Interviewer: What surface of the target does this binder cover?

Designer: A patch made mostly of loops on a bacterial mRNA interferase. The binder is a nanobody, a single antibody domain whose framework carries three variable loops, CDR1, CDR2 and CDR3.

Interviewer: Here is the target's sequence: MTLRIDHGALLVADLSPRRGTEAGKLRPVVVLQTDLLNRTGHPSTWVVPCTTRLTGESLLRVCLPAGSAGNDRECEVMIDQSRAVDNRRLRRRLGQLPPALLREVKEKIRRLGDL

And here is the starting nanobody: QVQLQESGGGLVQPGGSLRLSCAASGFTFSSYIMYWVRQAPEKGLEWVSTITGDGSYKYYKDSVKGRFTVSRDNAKNTLYLQMNSLKPEDAAQYYCARNNREQGGSDYRGQGTQVTVSS

The two are predicted to dock like this:
Amino acid sequence: MTLRIDHGALLVADLSPRRGTEAGKLRPVVVLQTDLLNRTGHPSTWVVPCTTRLTGESLLRVCLPAGSAGNDRECEVMIDQSRAVDNRRLRRRLGQLPPALLREVKEKIRRLGDL
Amino acid sequence: QVQLQESGGGLVQPGGSLRLSCAASGFTFSSYIMYWVRQAPEKGLEWVSTITGDGSYKYYKDSVKGRFTVSRDNAKNTLYLQMNSLKPEDAAQYYCARNNREQGGSDYRGQGTQVTVSS
């Protein structure tokens, strides 16, 4: 029953607040959070969400081809949308980013932070 | 004008094999990730396989892994799906597909080719 939260995993998260009659919105997120913290049961997780509204933009987006991380549709990791989310919003695990794609995500996050 | 045309479908017995082809034109084929999707009656469109532009990486839906092989010939602008050990659940209309980044709409796909698996 325990969701595996690992650095570089692709998870499904409920990121749209449910208000009134609105249905919740589920979207894939990449786990950026270090496994040192993930293994403590820390109650929130630093993630980067993905979108299927593809732009082809390369500065703030990383392409995940369909099947590359357990995703069944091509999507783009939105580098400028990283956030911490409560673990109760994390629903299930889709898979793991390949090392090269994870490295690209991390490089762009570092660049965005001017680090 | 992006055009995709699938062929190679047919009727096979369970355990049989088929090789699907997808002829592409109207774009720089080698620059695009290509994928196969399928649709069975009363079901939505289901992703099957993906291949990167230069063919370096290939991905498969778990239920077809080990049985299906995607490949491409960039010199001939052609995408392939080798389907072995076919099962009744593989019966579907198969489409090759490419993203539609330039216009932000639904992915490009052809008319499809029918795969029927009967005992």

How are its mutants judged?

Designer: Structures and outcomes alike are computed, not measured, with each predicted complex scored at its interface. Every mutant is made from and compared with the reference, the best design so far. Numbering is sequential along each chain, without an antibody scheme.

Interviewer: What does N99S do in the binder's CDR3?

Designer: It leaves the score about level, so the start remains the reference. Asparagine hydrogen-bonds to the target's E74, and the shorter serine does too. The binder's Y35 also picks up contacts with the target's A66 and E74, with no net benefit.

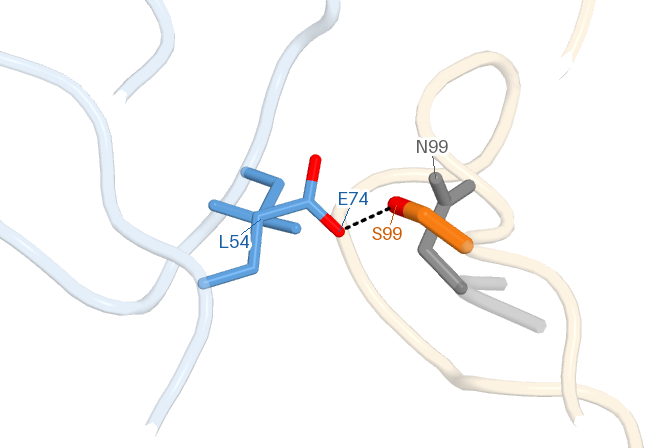
N99S beside the target's L54 and E74, with the old side chain gray, the new one orange and target residues blue. These views use one predicted model apiece and draw its polar contacts as dashes; the text goes by what most predictions agree on, which may be fewer bonds.

Interviewer: And D107Y, further along CDR3?

Designer: The modelled interaction gets stronger, and this mutant becomes the reference. Aspartate has no lasting contact, whereas tyrosine hydrogen-bonds to the backbone of the target's E74. Removing a negative charge near that glutamate may also help. The binder's Y35 settles against the target's A66 and E74 and hydrogen-bonds to the latter, but it does the same in N99S without a gain.

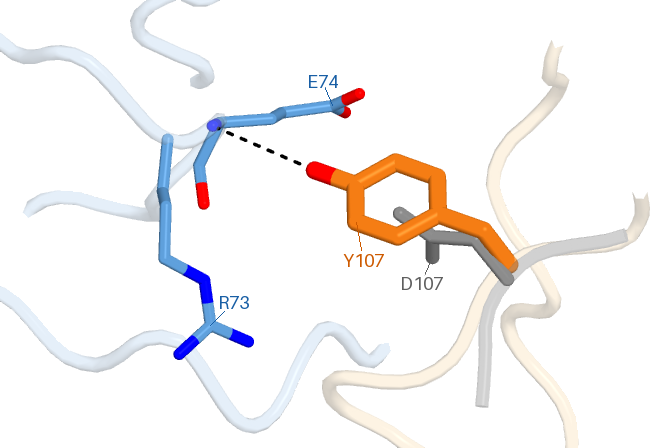
D107Y with the target's R73 and E74.

Interviewer: How does N99R compare?

Designer: It is inferior by the score, so asparagine stays. Both side chains rest against the target's L54, but arginine replaces the packing and hydrogen bond at the target's E74 with salt bridges to E74 and E76. Those look attractive, yet fitting in a long, charged side chain and stripping away its water may cost more than they return.

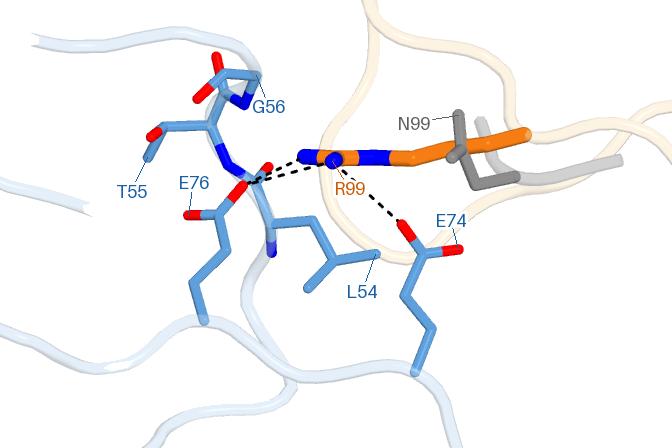
N99R among the target's L54, T55, G56, E74 and E76.

Interviewer: What about G105N, also in CDR3?

Designer: There is no real change, and the swap is not kept. Glycine's backbone hydrogen-bonds to the target's R73 and to the backbone of its T52. Asparagine retains only the R73 bond, which suggests the T52 bond is dispensable or its loss is offset.

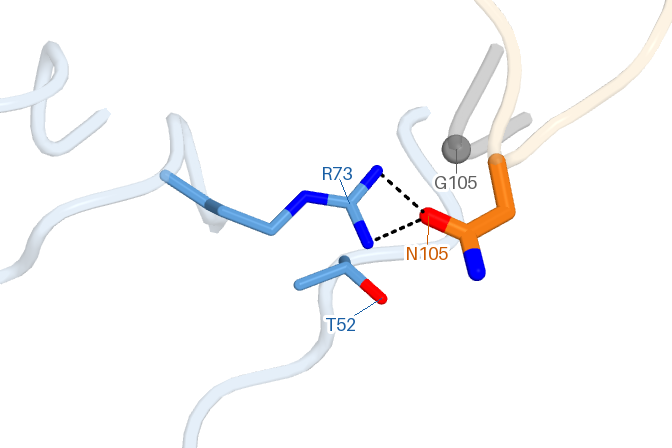
G105N next to the target's T52 and R73.

Interviewer: In CDR1, what comes of I33A?

Designer: A much weaker modelled interaction. Isoleucine lies against the target's P65, while alanine makes no persistent contact. Proline's ring offers a nonpolar surface, and a lone methyl group is probably too short to cover it.

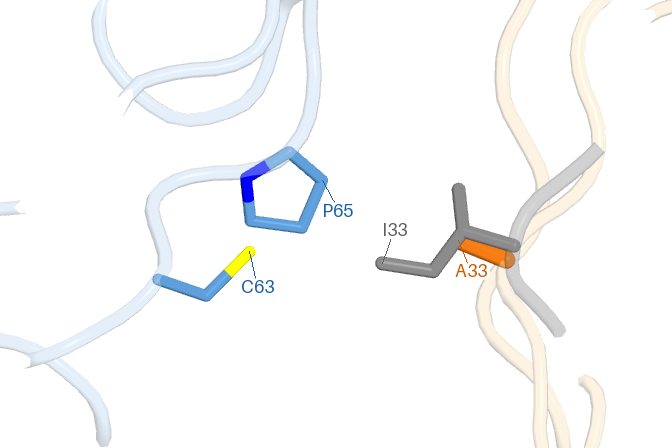
I33A with the target's C63 and P65.

Interviewer: And T50W, in CDR2?

Designer: That mutant is far inferior by the score. Threonine hydrogen-bonds to the backbone of the target's A66. With tryptophan, the complex cannot be predicted reliably, so there are no new contacts to interpret. The lost hydroxyl and the added bulk are both plausible causes.

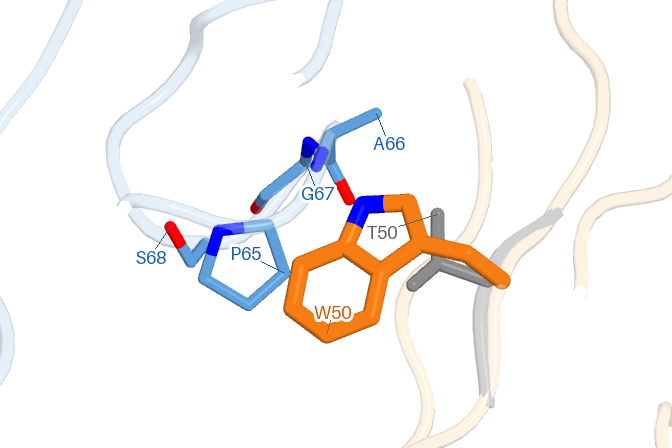
T50W laid onto the reference's pose, with the target's P65, A66, G67 and S68.

Interviewer: Staying in CDR2, how does G53Q fare?

Designer: It is superior by the score and joins D107Y in the reference. Neither glycine nor glutamine consistently touches the target, so the contacts don't explain the gain. Replacing a flexible glycine might steady the loop, but that is conjecture.

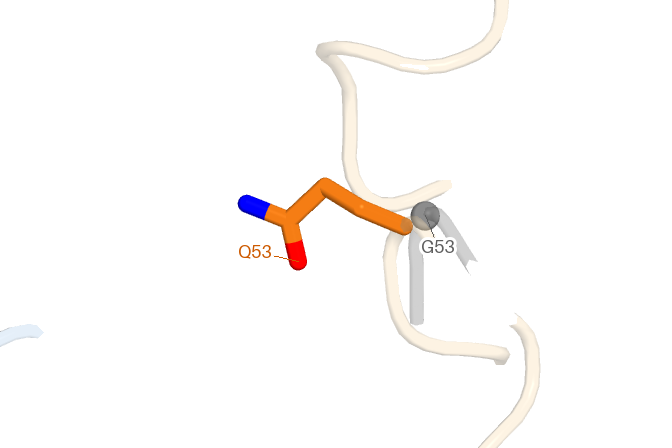
G53Q in the binder, with no target residue near enough to draw.

Interviewer: What happens with T50Y?

Designer: The modelled interaction weakens sharply. Threonine's bond to the backbone of the target's A66 gives way to an uncertain placement of the whole binder. Tyrosine has a hydroxyl too, but carries it at the far end of a large ring, presumably in the wrong place to do the same job.

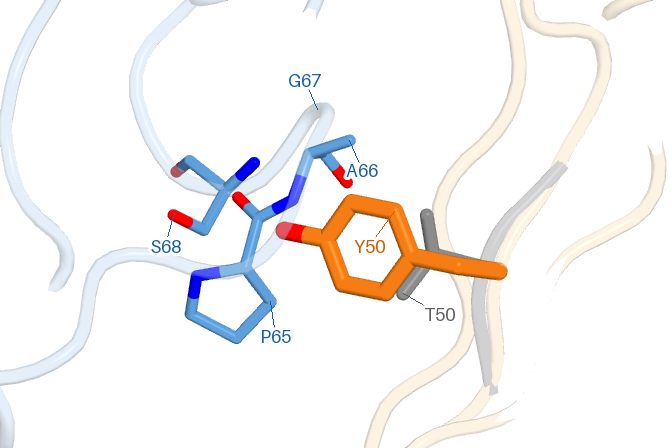
T50Y overlaid on the reference's pose, beside the target's P65 through S68.

Interviewer: And Y35W, in CDR1?

Designer: Far inferior by the score. Tyrosine sits against the target's A66 and E74 and hydrogen-bonds to E74, while the tryptophan mutant has no dependable pose. An aromatic ring alone seems insufficient, so tyrosine's size, its hydroxyl or both probably matter.

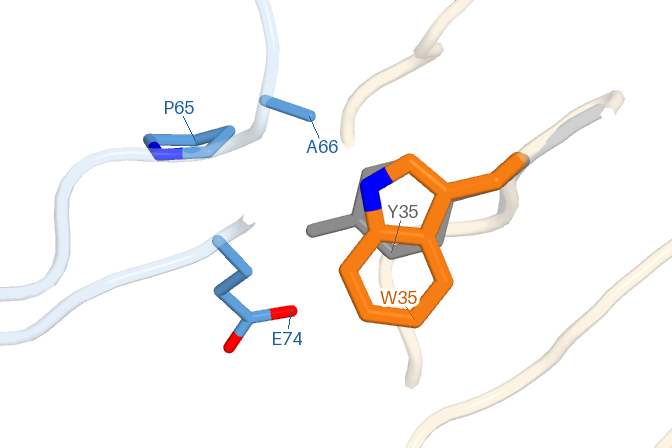
Y35W placed on the reference's pose, with the target's P65, A66 and E74.

Interviewer: Back in CDR3, what does Y107H do?

Designer: It makes the modelled interaction weaker, so tyrosine stays. In the current reference, the binder's Y107 no longer holds a steady contact, and histidine makes none either. The binder's R101 even gains packing against the target's T55. The contacts don't account for this loss, which also cautions against crediting tyrosine's earlier gain wholly to its hydrogen bond.

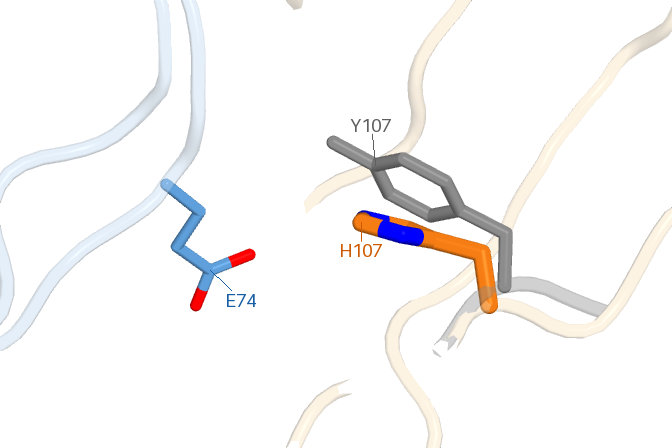
Y107H near the target's E74.

Interviewer: How about Y35K?

Designer: By the score, it is greatly inferior. Lysine might be expected to pair with the target's E74, but no trustworthy arrangement of the complex emerges. A flexible, charged chain apparently cannot replace a ring that lies against the target's A66 and E74 while holding a hydroxyl in bonding position.

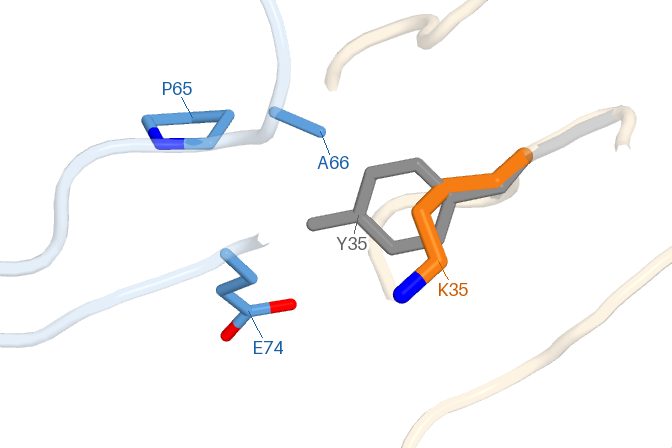
Y35K laid onto the reference's pose, near the target's P65, A66 and E74.

Interviewer: What is the result of I33W?

Designer: The modelled interaction gets far weaker. Where isoleucine meets the target's P65, tryptophan leaves the binder's position unresolved. Taken with alanine, this suggests that being hydrophobic is not enough, and the side chain must also fit.

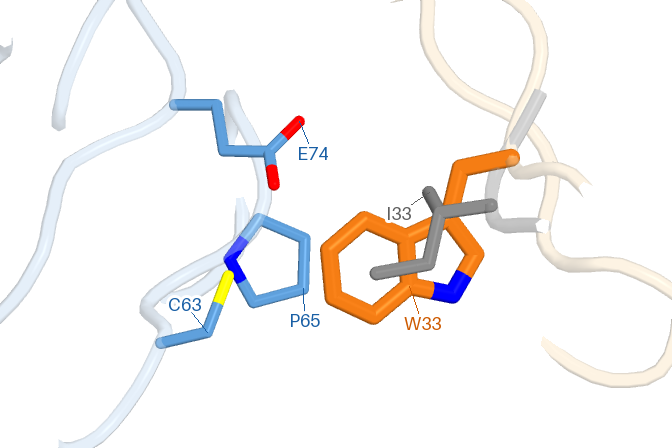
I33W with the target's C63, P65 and E74.

Interviewer: And T50D?

Designer: It is inferior by a wide margin in the score, and the prediction settles on no convincing pose. Aspartate is small, so bulk cannot explain every loss here. Its carboxylate normally cannot donate a hydrogen bond, and the backbone of the target's A66 may need a donor at just threonine's reach.

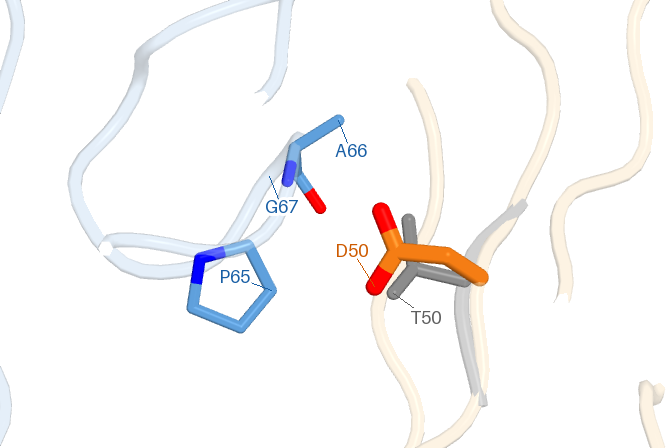
T50D overlaid on the reference's pose, with the target's P65, A66 and G67.

Interviewer: What about R101Y, in CDR3?

Designer: The modelled interaction strengthens, and the swap is carried into the reference. Arginine lies against the target's L54 and G56 and forms a salt bridge with its E74. Tyrosine spreads across L54, T55, G56 and E74, and hydrogen-bonds to that glutamate. The binder's G104 also gains a backbone-to-backbone hydrogen bond with the target's L54. Broader packing and a better-seated loop seem to outweigh the lost charge pair.

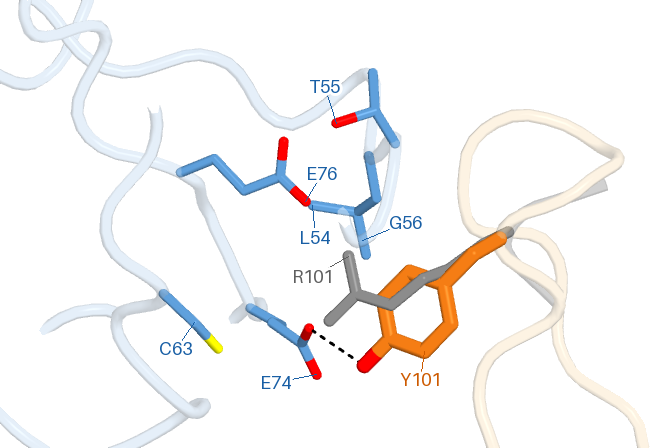
R101Y among the target's L54, T55, G56, C63, E74 and E76.

Interviewer: How does N99S behave against this reference?

Designer: Once again the score hardly moves, and asparagine is retained. Serine gives up the contact with the target's L54 but keeps the hydrogen bond to its E74. That bond, made by a short neutral side chain, appears to be what counts.

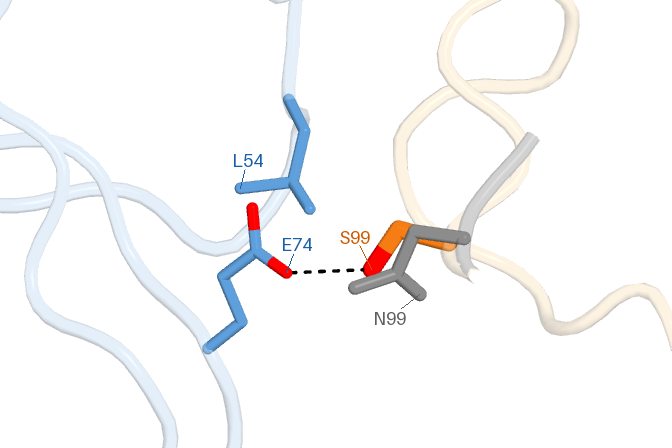
N99S with the target's L54 and E74.

Interviewer: And I33Y?

Designer: The mutant is far inferior by the score. Tyrosine keeps isoleucine's contact with the target's P65 and also reaches its C63, so lost contacts are not the explanation. The flat ring may simply fit less well than a compact branched chain, in keeping with the other swaps here.

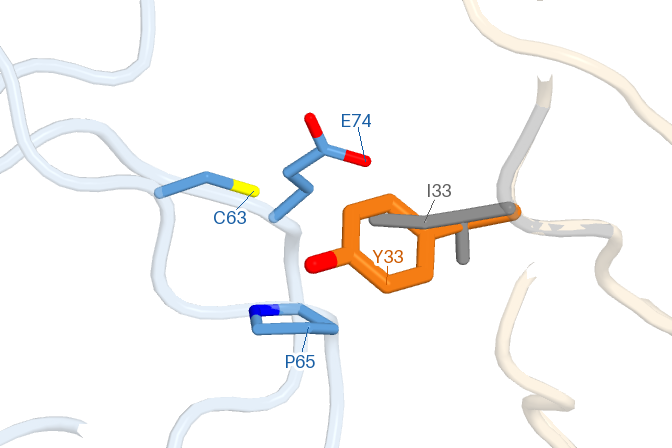
I33Y beside the target's C63, P65 and E74.

Interviewer: What does Y57L do in CDR2?

Designer: The modelled interaction is essentially unchanged, and the reference stands. Tyrosine only grazes the target's A100, and leucine has no regular contact, so there is probably little to lose at this edge of the interface.

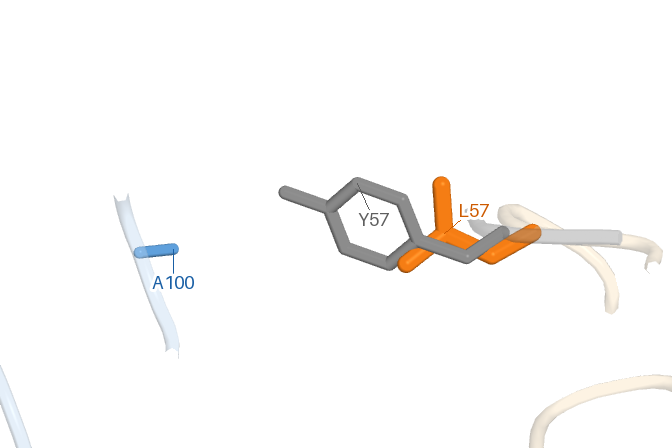
Y57L near the target's A100.

Interviewer: And G104P, in CDR3?

Designer: Here the modelled interaction becomes much weaker. Glycine's backbone bond to the target's L54 disappears, and proline leans on the target's R53 instead. The binder's Y101 also loses both its packing and its hydrogen bond with the target's E74. Proline lacks a backbone amide hydrogen and restricts how a chain bends, so it probably disturbs the loop beyond its own position.

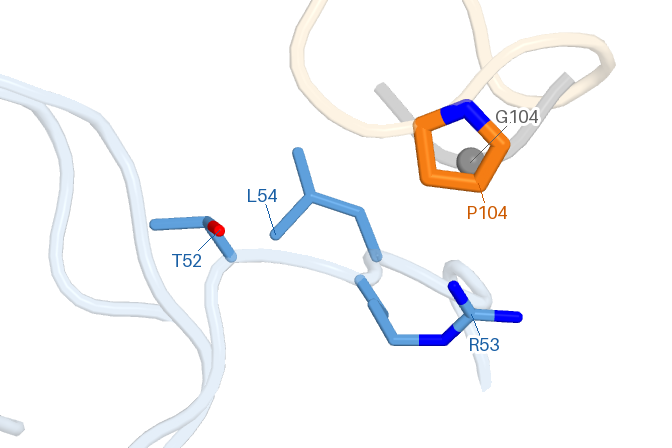
G104P with the target's T52, R53 and L54.

Interviewer: What about S31D, in CDR1?

Designer: It roughly ties with the reference and is not adopted. Neither serine nor aspartate stays in touch with the target, so the added charge probably faces water.

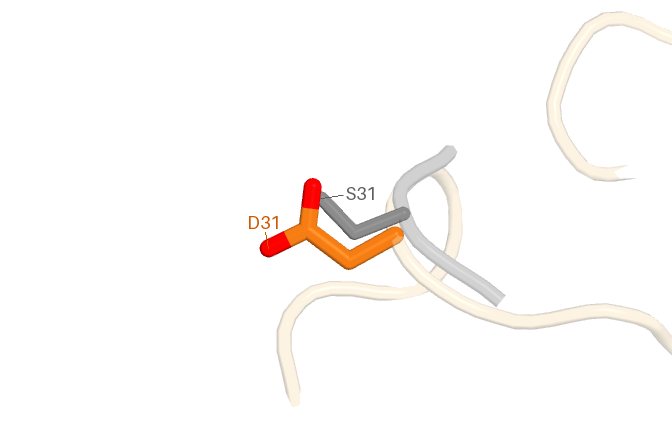
S31D in the binder, with no target residue close enough to draw.

Interviewer: Which design ranks highest overall?

Designer: The one carrying G53Q, R101Y and D107Y. It is far superior to the start by the score, and its interface is predicted with confidence.

Its sequence is: QVQLQESGGGLVQPGGSLRLSCAASGFTFSSYIMYWVRQAPEKGLEWVSTITQDGSYKYYKDSVKGRFTVSRDNAKNTLYLQMNSLKPEDAAQYYCARNNYEQGGSYYRGQGTQVTVSS

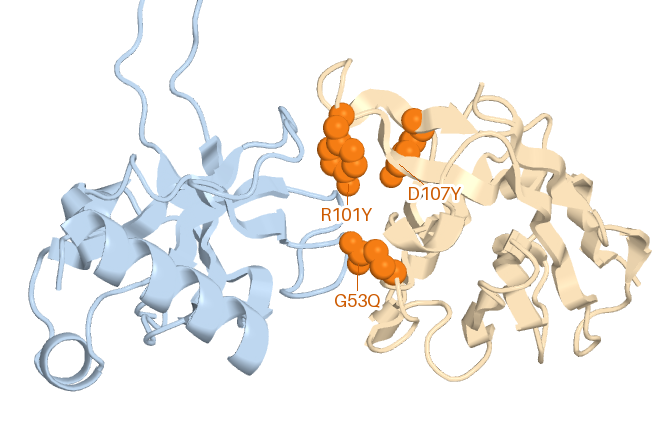
The whole final complex, with the target pale blue, the binder pale orange and the G53Q, R101Y and D107Y side chains as orange spheres.

Interviewer: So what does this target want from a binder?

Designer: Along the target's loop from P65 to S68, the predictions favor a close fit. That means a branched, nonpolar isoleucine at binder position 33 against P65, and threonine's short hydroxyl-bearing chain at position 50 for the A66 backbone. The binder's W47 and Y59 also cover this loop, though no swap tests them.

Around the target's E74, they favor neutral hydrogen-bond donors: tyrosines at binder positions 35 and 101, whose rings also supply packing, and asparagine or serine at 99. Glycine at binder position 104 allows backbone pairing with the target's L54. The binder's Q53 and Y107 are preferred too, for reasons the contacts leave open, while its positions 31, 57 and 105 each tolerate the one swap tried.

The predictions argue against alanine or large rings at binder position 33, rings or aspartate at 50, tryptophan at 35 and proline at 104. They also discourage answering the target's E74 with positive charge, since lysine at binder position 35 and arginine at 99 or 101 all rank below a neutral donor that fits.